# A two-helix minibinder against bacterial dUTP diphosphatase

The starting design was a 64-residue minibinder, two helices joined by a loop, set against bacterial dUTP diphosphatase. All structures and outcomes described here were predicted by a model, and none was checked by experiment.

Target sequence: MSVCKFRGFEAVTGYEDTVQLPIRSTKHSGAYDFYSPLPVRIPPRQTVTIHTNVKAYMQPNELLLLFTRSSGGKKGLQLKNTTGLIDSDYYNNPDNEGNIILMLRNTNEIGGEDIIFSQGEKIAQGVFVNFLLADGDSLENHTVKRTGGIGSTGIFMKDTRLQEETNKHSKKKWIF

Starting design: QQLTPAQRRQYIAKFAELHQPYAEELNRRGGPDLSGEELMAEVQQWLEDNAEEMRRFAEELLAQ

The two are predicted to dock like this:
Amino acid sequence: MSVCKFRGFEAVTGYEDTVQLPIRSTKHSGAYDFYSPLPVRIPPRQTVTIHTNVKAYMQPNELLLLFTRSSGGKKGLQLKNTTGLIDSDYYNNPDNEGNIILMLRNTNEIGGEDIIFSQGEKIAQGVFVNFLLADGDSLENHTVKRTGGIGSTGIFMKDTRLQEETNKHSKKKWIF
Amino acid sequence: QQLTPAQRRQYIAKFAELHQPYAEELNRRGGPDLSGEELMAEVQQWLEDNAEEMRRFAEELLAQ
Repeated sequence: MSVCKFRGFEAVTGYEDTVQLPIRSTKHSGAYDFYSPLPVRIPPRQTVTIHTNVKAYMQPNELLLLFTRSSGGKKGLQLKNTTGLIDSDYYNNPDNEGNIILMLRNTNEIGGEDIIFSQGEKIAQGVFVNFLLADGDSLENHTVKRTGGIGSTGIFMKDTRLQEETNKHSKKKWIF
Repeated sequence: QQLTPAQRRQYIAKFAELHQPYAEELNRRGGPDLSGEELMAEVQQWLEDNAEEMRRFAEELLAQ
């Protein structure tokens, strides 16, 4: 018997047999570990683009925030355009089906170490948040059932290149 | 009261604007070393710290 899709992950079409879907980091954590679909090598000062072959569904009021993950001492790793922000409209979009894309940069100086991931190694983390924060909201409250309506395509995954250009021209001075 | 689709896009854009420097700093400072539990604590704190600003922005959008 199928259940209404509330929040979760699916394989992009064609990858059902090969992808490891994100799973919680610990029993009570709201953070989900993402796994590298293939061996990855990132030389110093380079950025590689990784298609995780995972898509995420969520409620219309939610975002999936993406961060680097510390595993194996991967110093210098940066998620390029650190606004890895996926909204509910990204799921099943006509351009790429909602395939979650990681742009990872090795910030080590030329001559430094490569950053390497094996296939199946934990490579990133995701956190679902409610972006219409009510008083008393917590990440645990994201289990409340809601059926999503309609919204825009996930702007940050599609606009990564524009965001890179914007970030180069407009540095934030302060936070909060 | 609900944001329209256009207002929702504006809200998400504001959220991303506030989040980007935090995410950059978090990835730089702790990304390689944070456990899932530590990440959740950081994100929860950031959300709480910015909740009022985002609520006021949503109210401004709804008043248009």

On the binder's first helix, R8 formed salt bridges with target D87 and D89, while Y11, I12 and F15 covered a hydrophobic patch around target L63 and F131. Binder H19 and L26 met target F67, and the connecting loop passed target S70. The second helix laid L39, M40, V43 and L47 across a surface that included target F67, V127 and V129.

## The contact faces of the two helices

Round 1 tried I12N, at an isoleucine nestled against target L63, D87 and F131. Predicted binding was much weaker. The asparagine only grazed that patch, the binder shifted, and its R8, Y11 and F15 each lost a contact. A polar amide was probably a poor filling for this largely hydrophobic site.

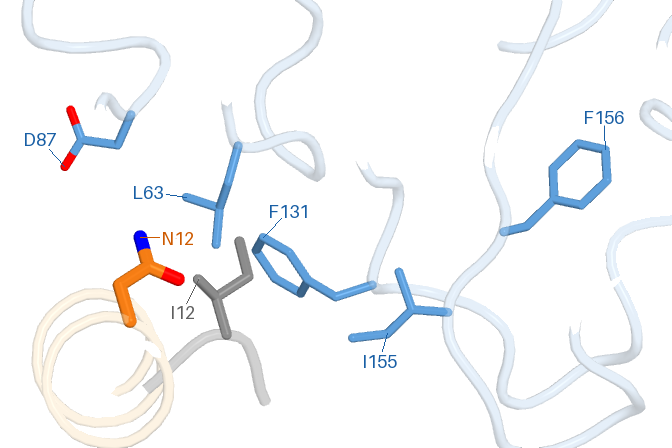
I12N is shown with target L63, D87 and F131, with the old side chain gray, the new one orange and target residues blue. These views use one predicted model apiece and draw its polar contacts as dashes; the discussion ignores those that don't recur across predictions.

Round 2 combined H19F/N27W/M40Q. Binder H19 had rested on target L65 and F67, N27 had hydrogen-bonded to target T68, and M40 had lain against target G30 and V127. By the model, this variant was less likely to bind. In a shifted pose, F19 added target T83, W27 met target L77 and Q78, and Q40 hydrogen-bonded to the backbone of target G30. Losing the methionine's packing may have outweighed these gains, but no swap was isolated.

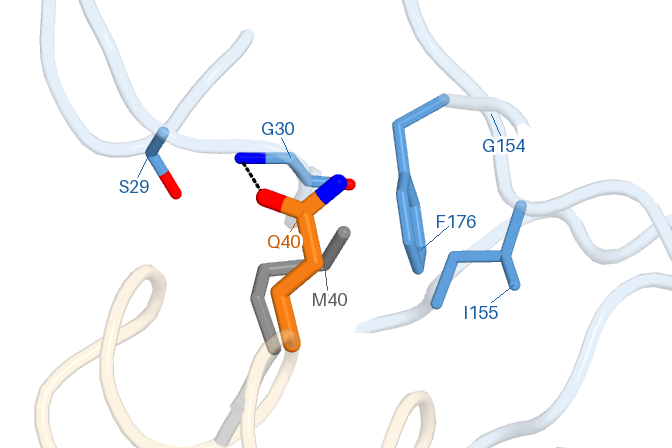
M40Q is shown near target S29 and G30, with the old binder overlaid on the new pose.

Round 3 made the swap R8L. Besides its salt bridges, the arginine had hydrogen-bonded to target S88 and the backbone of target P60. Predicted binding weakened. Leucine touched target M157 instead, and binder Y11 came off target L132 as the pose moved. The likely cost was the polar network, which a hydrocarbon side chain cannot supply.

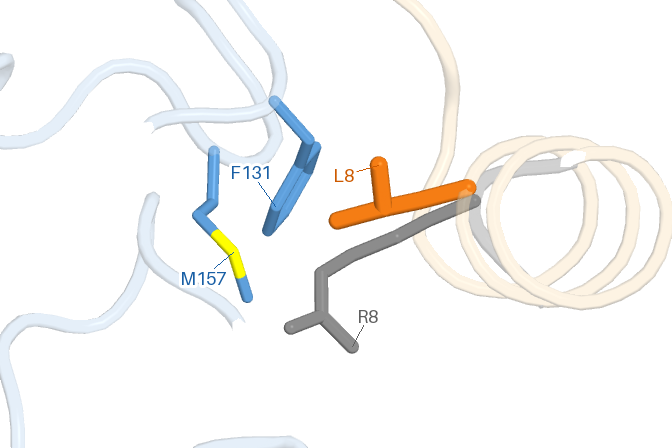
R8L is shown with target F131 and M157, with the old binder overlaid on the new pose.

In round 4, P21V/G36N/M40R replaced a proline with no stable target contact, a glycine that skimmed target S25, S29, A31 and Q125, and the methionine on target G30 and V127. The model rated binding much less likely. It could not place the variant reliably, so there were no new contacts to interpret. Larger polar groups at binder positions 36 and 40 may have crowded the target.

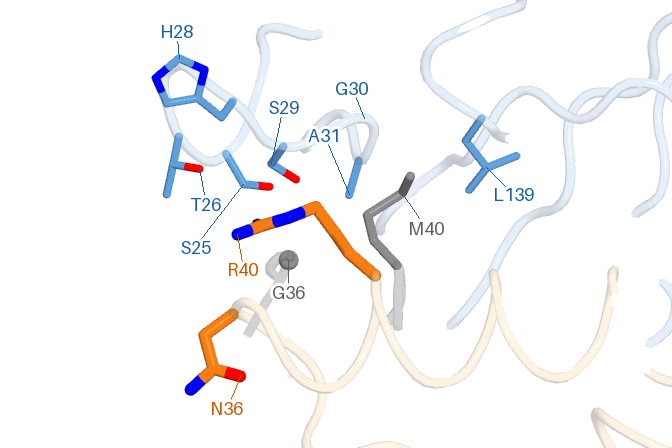
M40R and G36N are shown in the earlier design's pose near target S25, S29, G30 and A31.

Round 5 applied R8Q/L39I/L47Q. Binder R8 had paired with target D87 and D89, L39 had covered target F67, Q125 and V127, and L47 had met target V129. Predicted binding fell sharply, and no dependable arrangement emerged. Removing a charge from one helix and a hydrophobic contact from the other plausibly loosened both, though the swaps could not be judged separately.

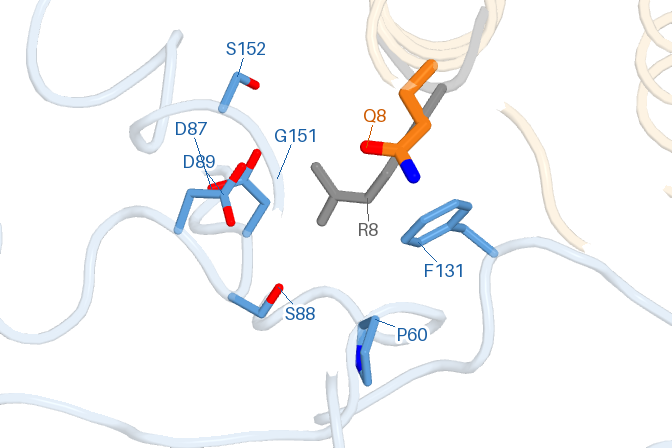
R8Q is shown in the earlier design's pose with target P60, D87, S88 and D89.

Round 6 tested I12W, again at the isoleucine against target L63, D87 and F131. The result was much weaker predicted binding, leaving the starting design as the current lead. Tryptophan reached target L63, F131 and W174, but the binder moved and its R8 lost bonds to target P60, D87 and S88. Taken with I12N, this suggested a site that needed moderate size as well as hydrophobicity.

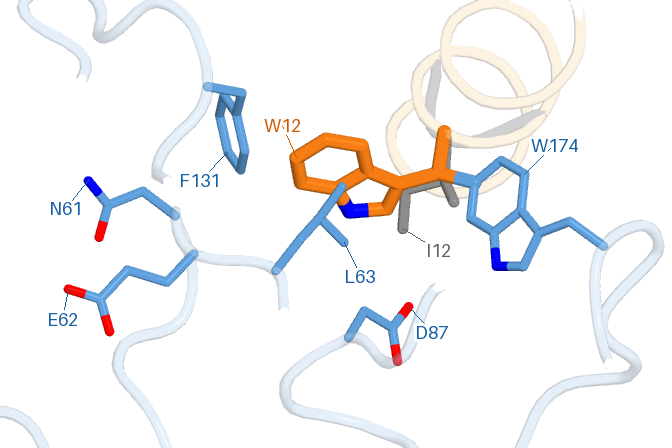
I12W is shown with target L63, D87, F131 and W174, with the old binder overlaid on the new pose.

## The middle of the first helix

Round 7 took P21V alone, at a position with no lasting target contact. Predicted binding was stronger, and the variant became the current lead. Valine made no steady contact either, but the pose adjusted: binder F15 gained target L65, while H19 reached target G84 and hydrogen-bonded to the backbone of target L66. Proline lacks the backbone NH used in helical hydrogen bonds, so replacing it probably let the helix seat better. This also pointed toward G36N or M40R as the trouble in round 4.

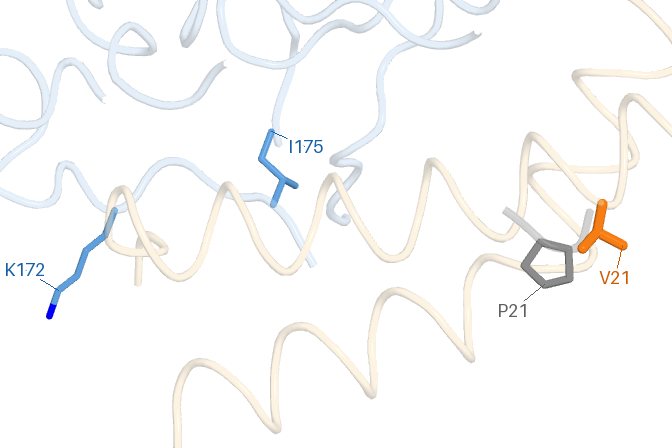
P21V is shown with target K172 and I175.

Round 8 introduced H19F/Q20E/N27W. In the current lead, H19 had contacted target L65, L66, F67 and G84, Q20 had hydrogen-bonded to the backbone of target N81, and N27 had bonded to target T68 and L77. The model judged this variant more likely to bind, and all three swaps were carried forward.

F19 kept the histidine's packing without its hydrogen bond, and E20 had no steady partner. W27 retained the bond to the backbone of target L77 and spread onto target Q78 and T107. The aromatic rings may have buried more surface in the shifted pose. Both had also appeared in round 2, so the different outcome presumably lay in keeping M40, or in having V21 or E20.

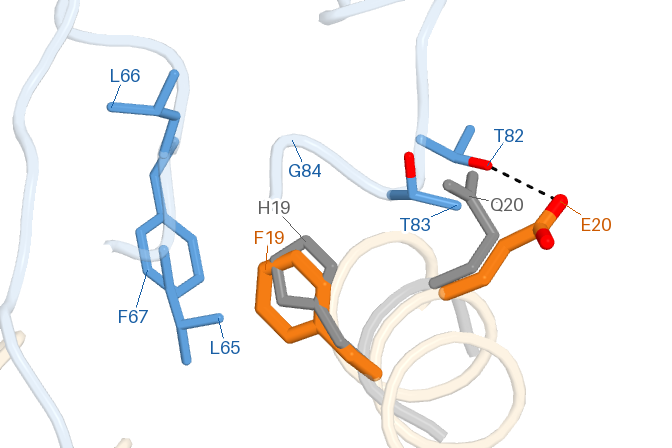
H19F and Q20E are shown with target L65, L66, F67 and G84, with the old binder overlaid on the new pose.

## The ends of the first helix and the connecting loop

Round 9 used R8E to reverse the charge of the residue bonded to target P60, D87, S88 and D89. Binding was predicted to be weaker. Glutamate only brushed target I150, and binder I12 slipped off target L63. As with leucine, the arginine's network was gone, and repulsion from the target's aspartates may have contributed.

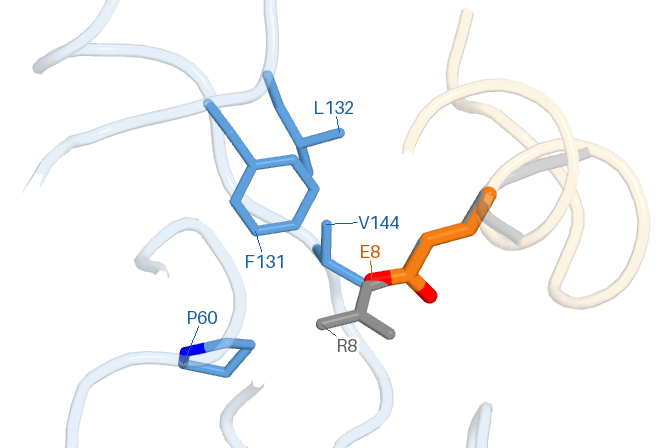
R8E is shown with target P60, F131 and L132, with the old binder overlaid on the new pose.

Round 10 brought together Y11W/E25L/G31S. Binder Y11 had leaned on target F131 and hydrogen-bonded to its backbone, E25 had no regular partner, and G31 had lightly touched target T68. The variant was much less likely to bind, by the model, which found no convincing placement. Losing the tyrosine hydroxyl or the loop glycine's flexibility could each have been responsible.

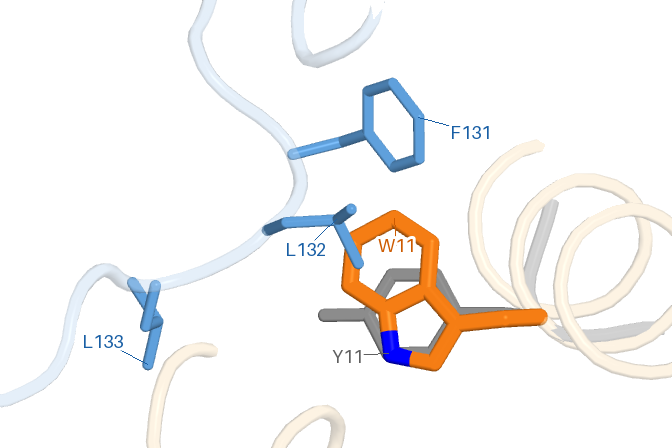
Y11W is shown in the earlier design's pose with target F131, L132 and L133.

In round 11 the swaps were I12N/L26E/D33L. Binder I12 had sat against target L63, D87 and F131, L26 on target F67, and D33 loosely beside target R69 and S70. Predicted binding dropped steeply. L33 settled on target S70, but N12 and E26 made only glancing contacts, and binder R8 lost bonds to target P60, S88 and D89. I12N had been damaging alone and might have sufficed here, though giving up the leucine on target F67 could have added to the cost.

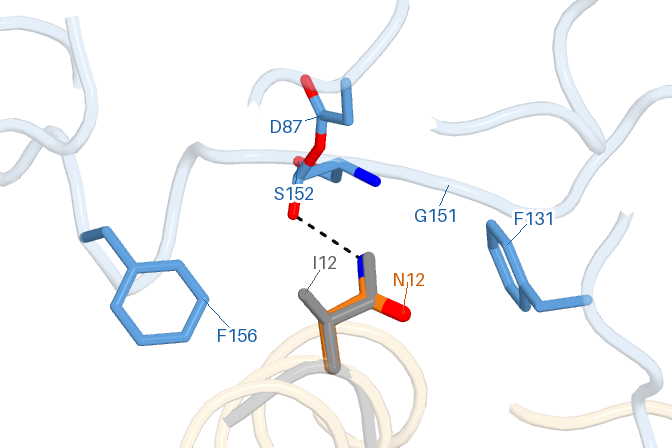
I12N is shown with target D87, F131 and F156, with the old binder overlaid on the new pose.

Round 12 examined V21W/E25M/G31T. Neither V21 nor E25 of the binder had consistently touched the target, and G31 had just reached target T68. The model predicted much weaker binding and gave no trustworthy pose. The old contacts did not explain this. As in round 10, binder E25 and G31 had both been replaced, so an effect on the binder's own helix or turn was possible.

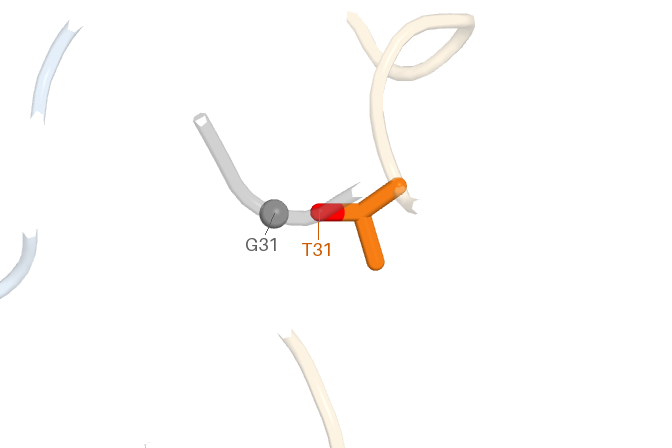
G31T is shown in the earlier design's pose, with no target residue close enough to draw.

## Around target F67 and the flanking surfaces

Round 13 tried L3F/Y22F/P32Q. Binder L3 had no settled contact, Y22 had grazed target F67, and P32 had shared a backbone hydrogen bond with target S70. Predicted binding strengthened, making this the current lead.

F22 now rested against target F67, and binder F15 gained target V129 as the pose shifted. F3 brushed target L132, while Q32 traded the backbone bond for light contacts with the target between T68 and L77. Closer packing of the less polar ring at position 22 was a plausible cause, but the gain belonged to the three swaps together.

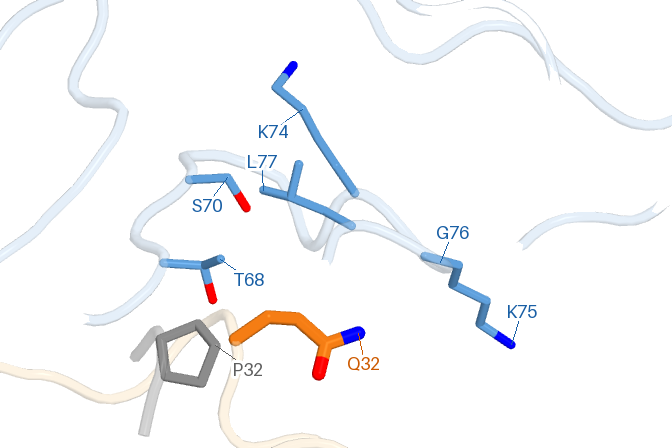
P32Q is shown with target T68, S70, K74, K75, G76 and L77.

Round 14 made F22Y/G36A/L62F. Binder F22 had lain on target F67, G36 had skimmed target S25, S29, A31 and Q125, and L62 had just reached target A134. By the model, binding became less likely. Y22 drew back from target F67, A36 kept the glycine's light contacts, F62 found no steady partner, and binder F15 lost target V129. This mirrored round 13 and supported phenylalanine at position 22 without isolating it.

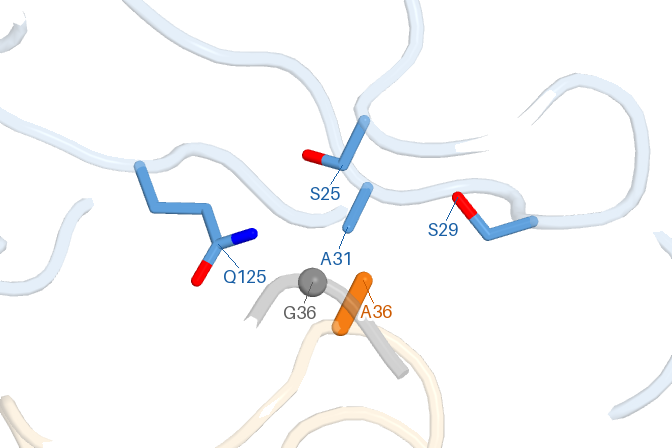
G36A is shown with target S25, S29, A31 and Q125.

In round 15, F22T/G36Y/W46I changed the same ring on target F67 and the glycine near target S29, plus a tryptophan in slight contact with target L65. Predicted binding was far weaker, with no well-defined complex. Threonine may have been too small to reach target F67, or tyrosine too large for the space beside binder position 36.

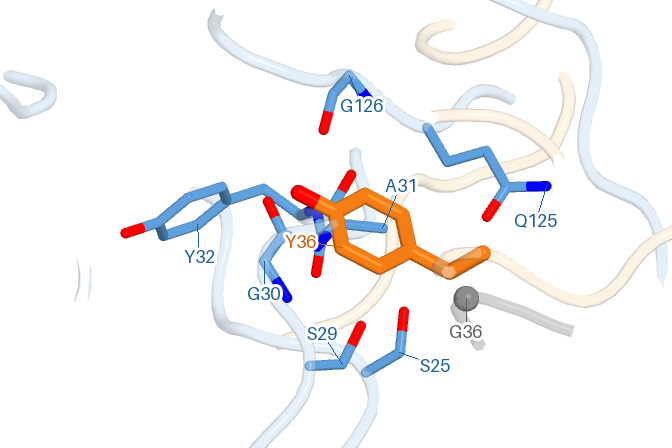
G36Y is shown in the earlier design's pose with target S25, S29, A31 and Q125.

Round 16 tested Y11K alone, at the tyrosine that lay on target F131 and bonded to its backbone. The model found binding much less likely and could not settle on a placement. A flexible, charged lysine probably could not replace the combination of ring and hydroxyl, which the tryptophan in round 10 had also lacked.

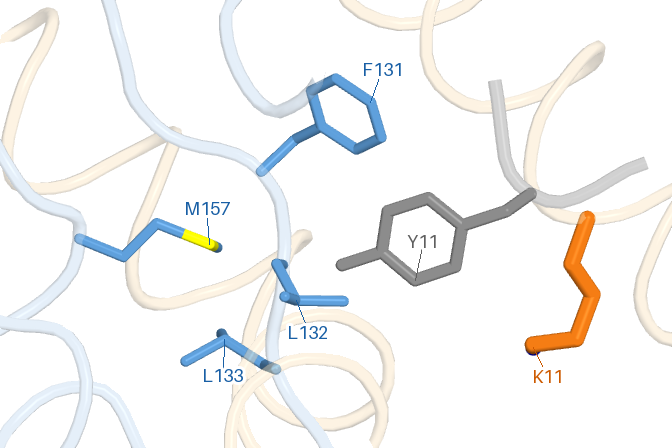
Y11K is shown in the earlier design's pose with target F131, L132 and L133.

Round 17 applied F22E/G36K/R55V. Binder F22 had engaged target F67, G36 had sat near target S29 and Q125, and R55 had rested on target L133. Much weaker binding was predicted, and the binder's position was left uncertain. A charge beside target F67 and a long side chain at binder position 36 were both plausible liabilities, as was shortening the arginine.

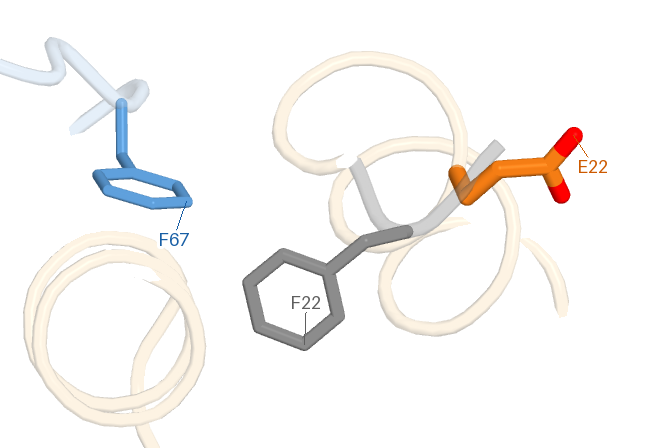
F22E is shown in the earlier design's pose with target F67.

## The interface as a whole

The best design came from round 13 and carried L3F/H19F/Q20E/P21V/Y22F/N27W/P32Q. Its predicted binding was much stronger than that of the starting design, and its interface was modelled with confidence.

Final design: QQFTPAQRRQYIAKFAELFEVFAEELWRRGGQDLSGEELMAEVQQWLEDNAEEMRRFAEELLAQ

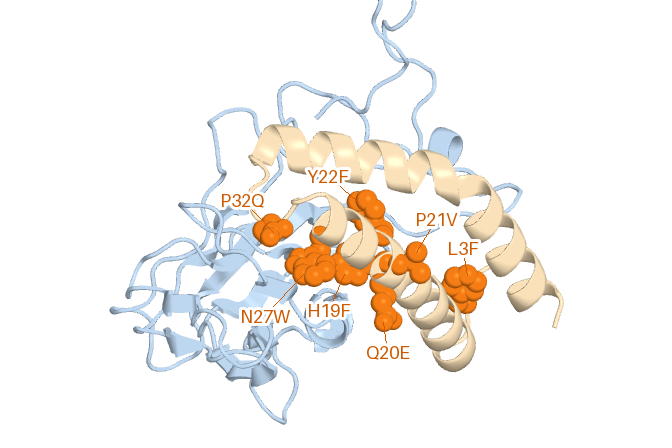
The final complex is shown with the target pale blue, the binder pale orange and side chains that differ from the start as orange spheres.

The predictions most directly favored three original binder residues: arginine at 8 for target D87 and D89, tyrosine at 11 for target F131, and a medium-sized hydrophobic residue, isoleucine, at 12 between target L63 and F131. They also preferred valine to proline at binder position 21, apparently for helix shape.

On the less direct evidence of combined swaps and contacts, they favored a hydrophobic face of binder F15, F19, F22 and L26 over target L65 and F67, with binder W27 reaching target Q78 and T107. On the second helix they favored glycine at 36 and nonpolar L39, M40, V43 and L47 across target F67, V127 and V129.

The predictions argued against removing the binder's positive charge at 8, putting a polar or oversized residue at 12, adding charges to the hydrophobic face, or adding bulk at 36. They also suggested keeping binder E25 and G31, which made little or no contact: both variants that replaced them were much less likely to bind, by the model.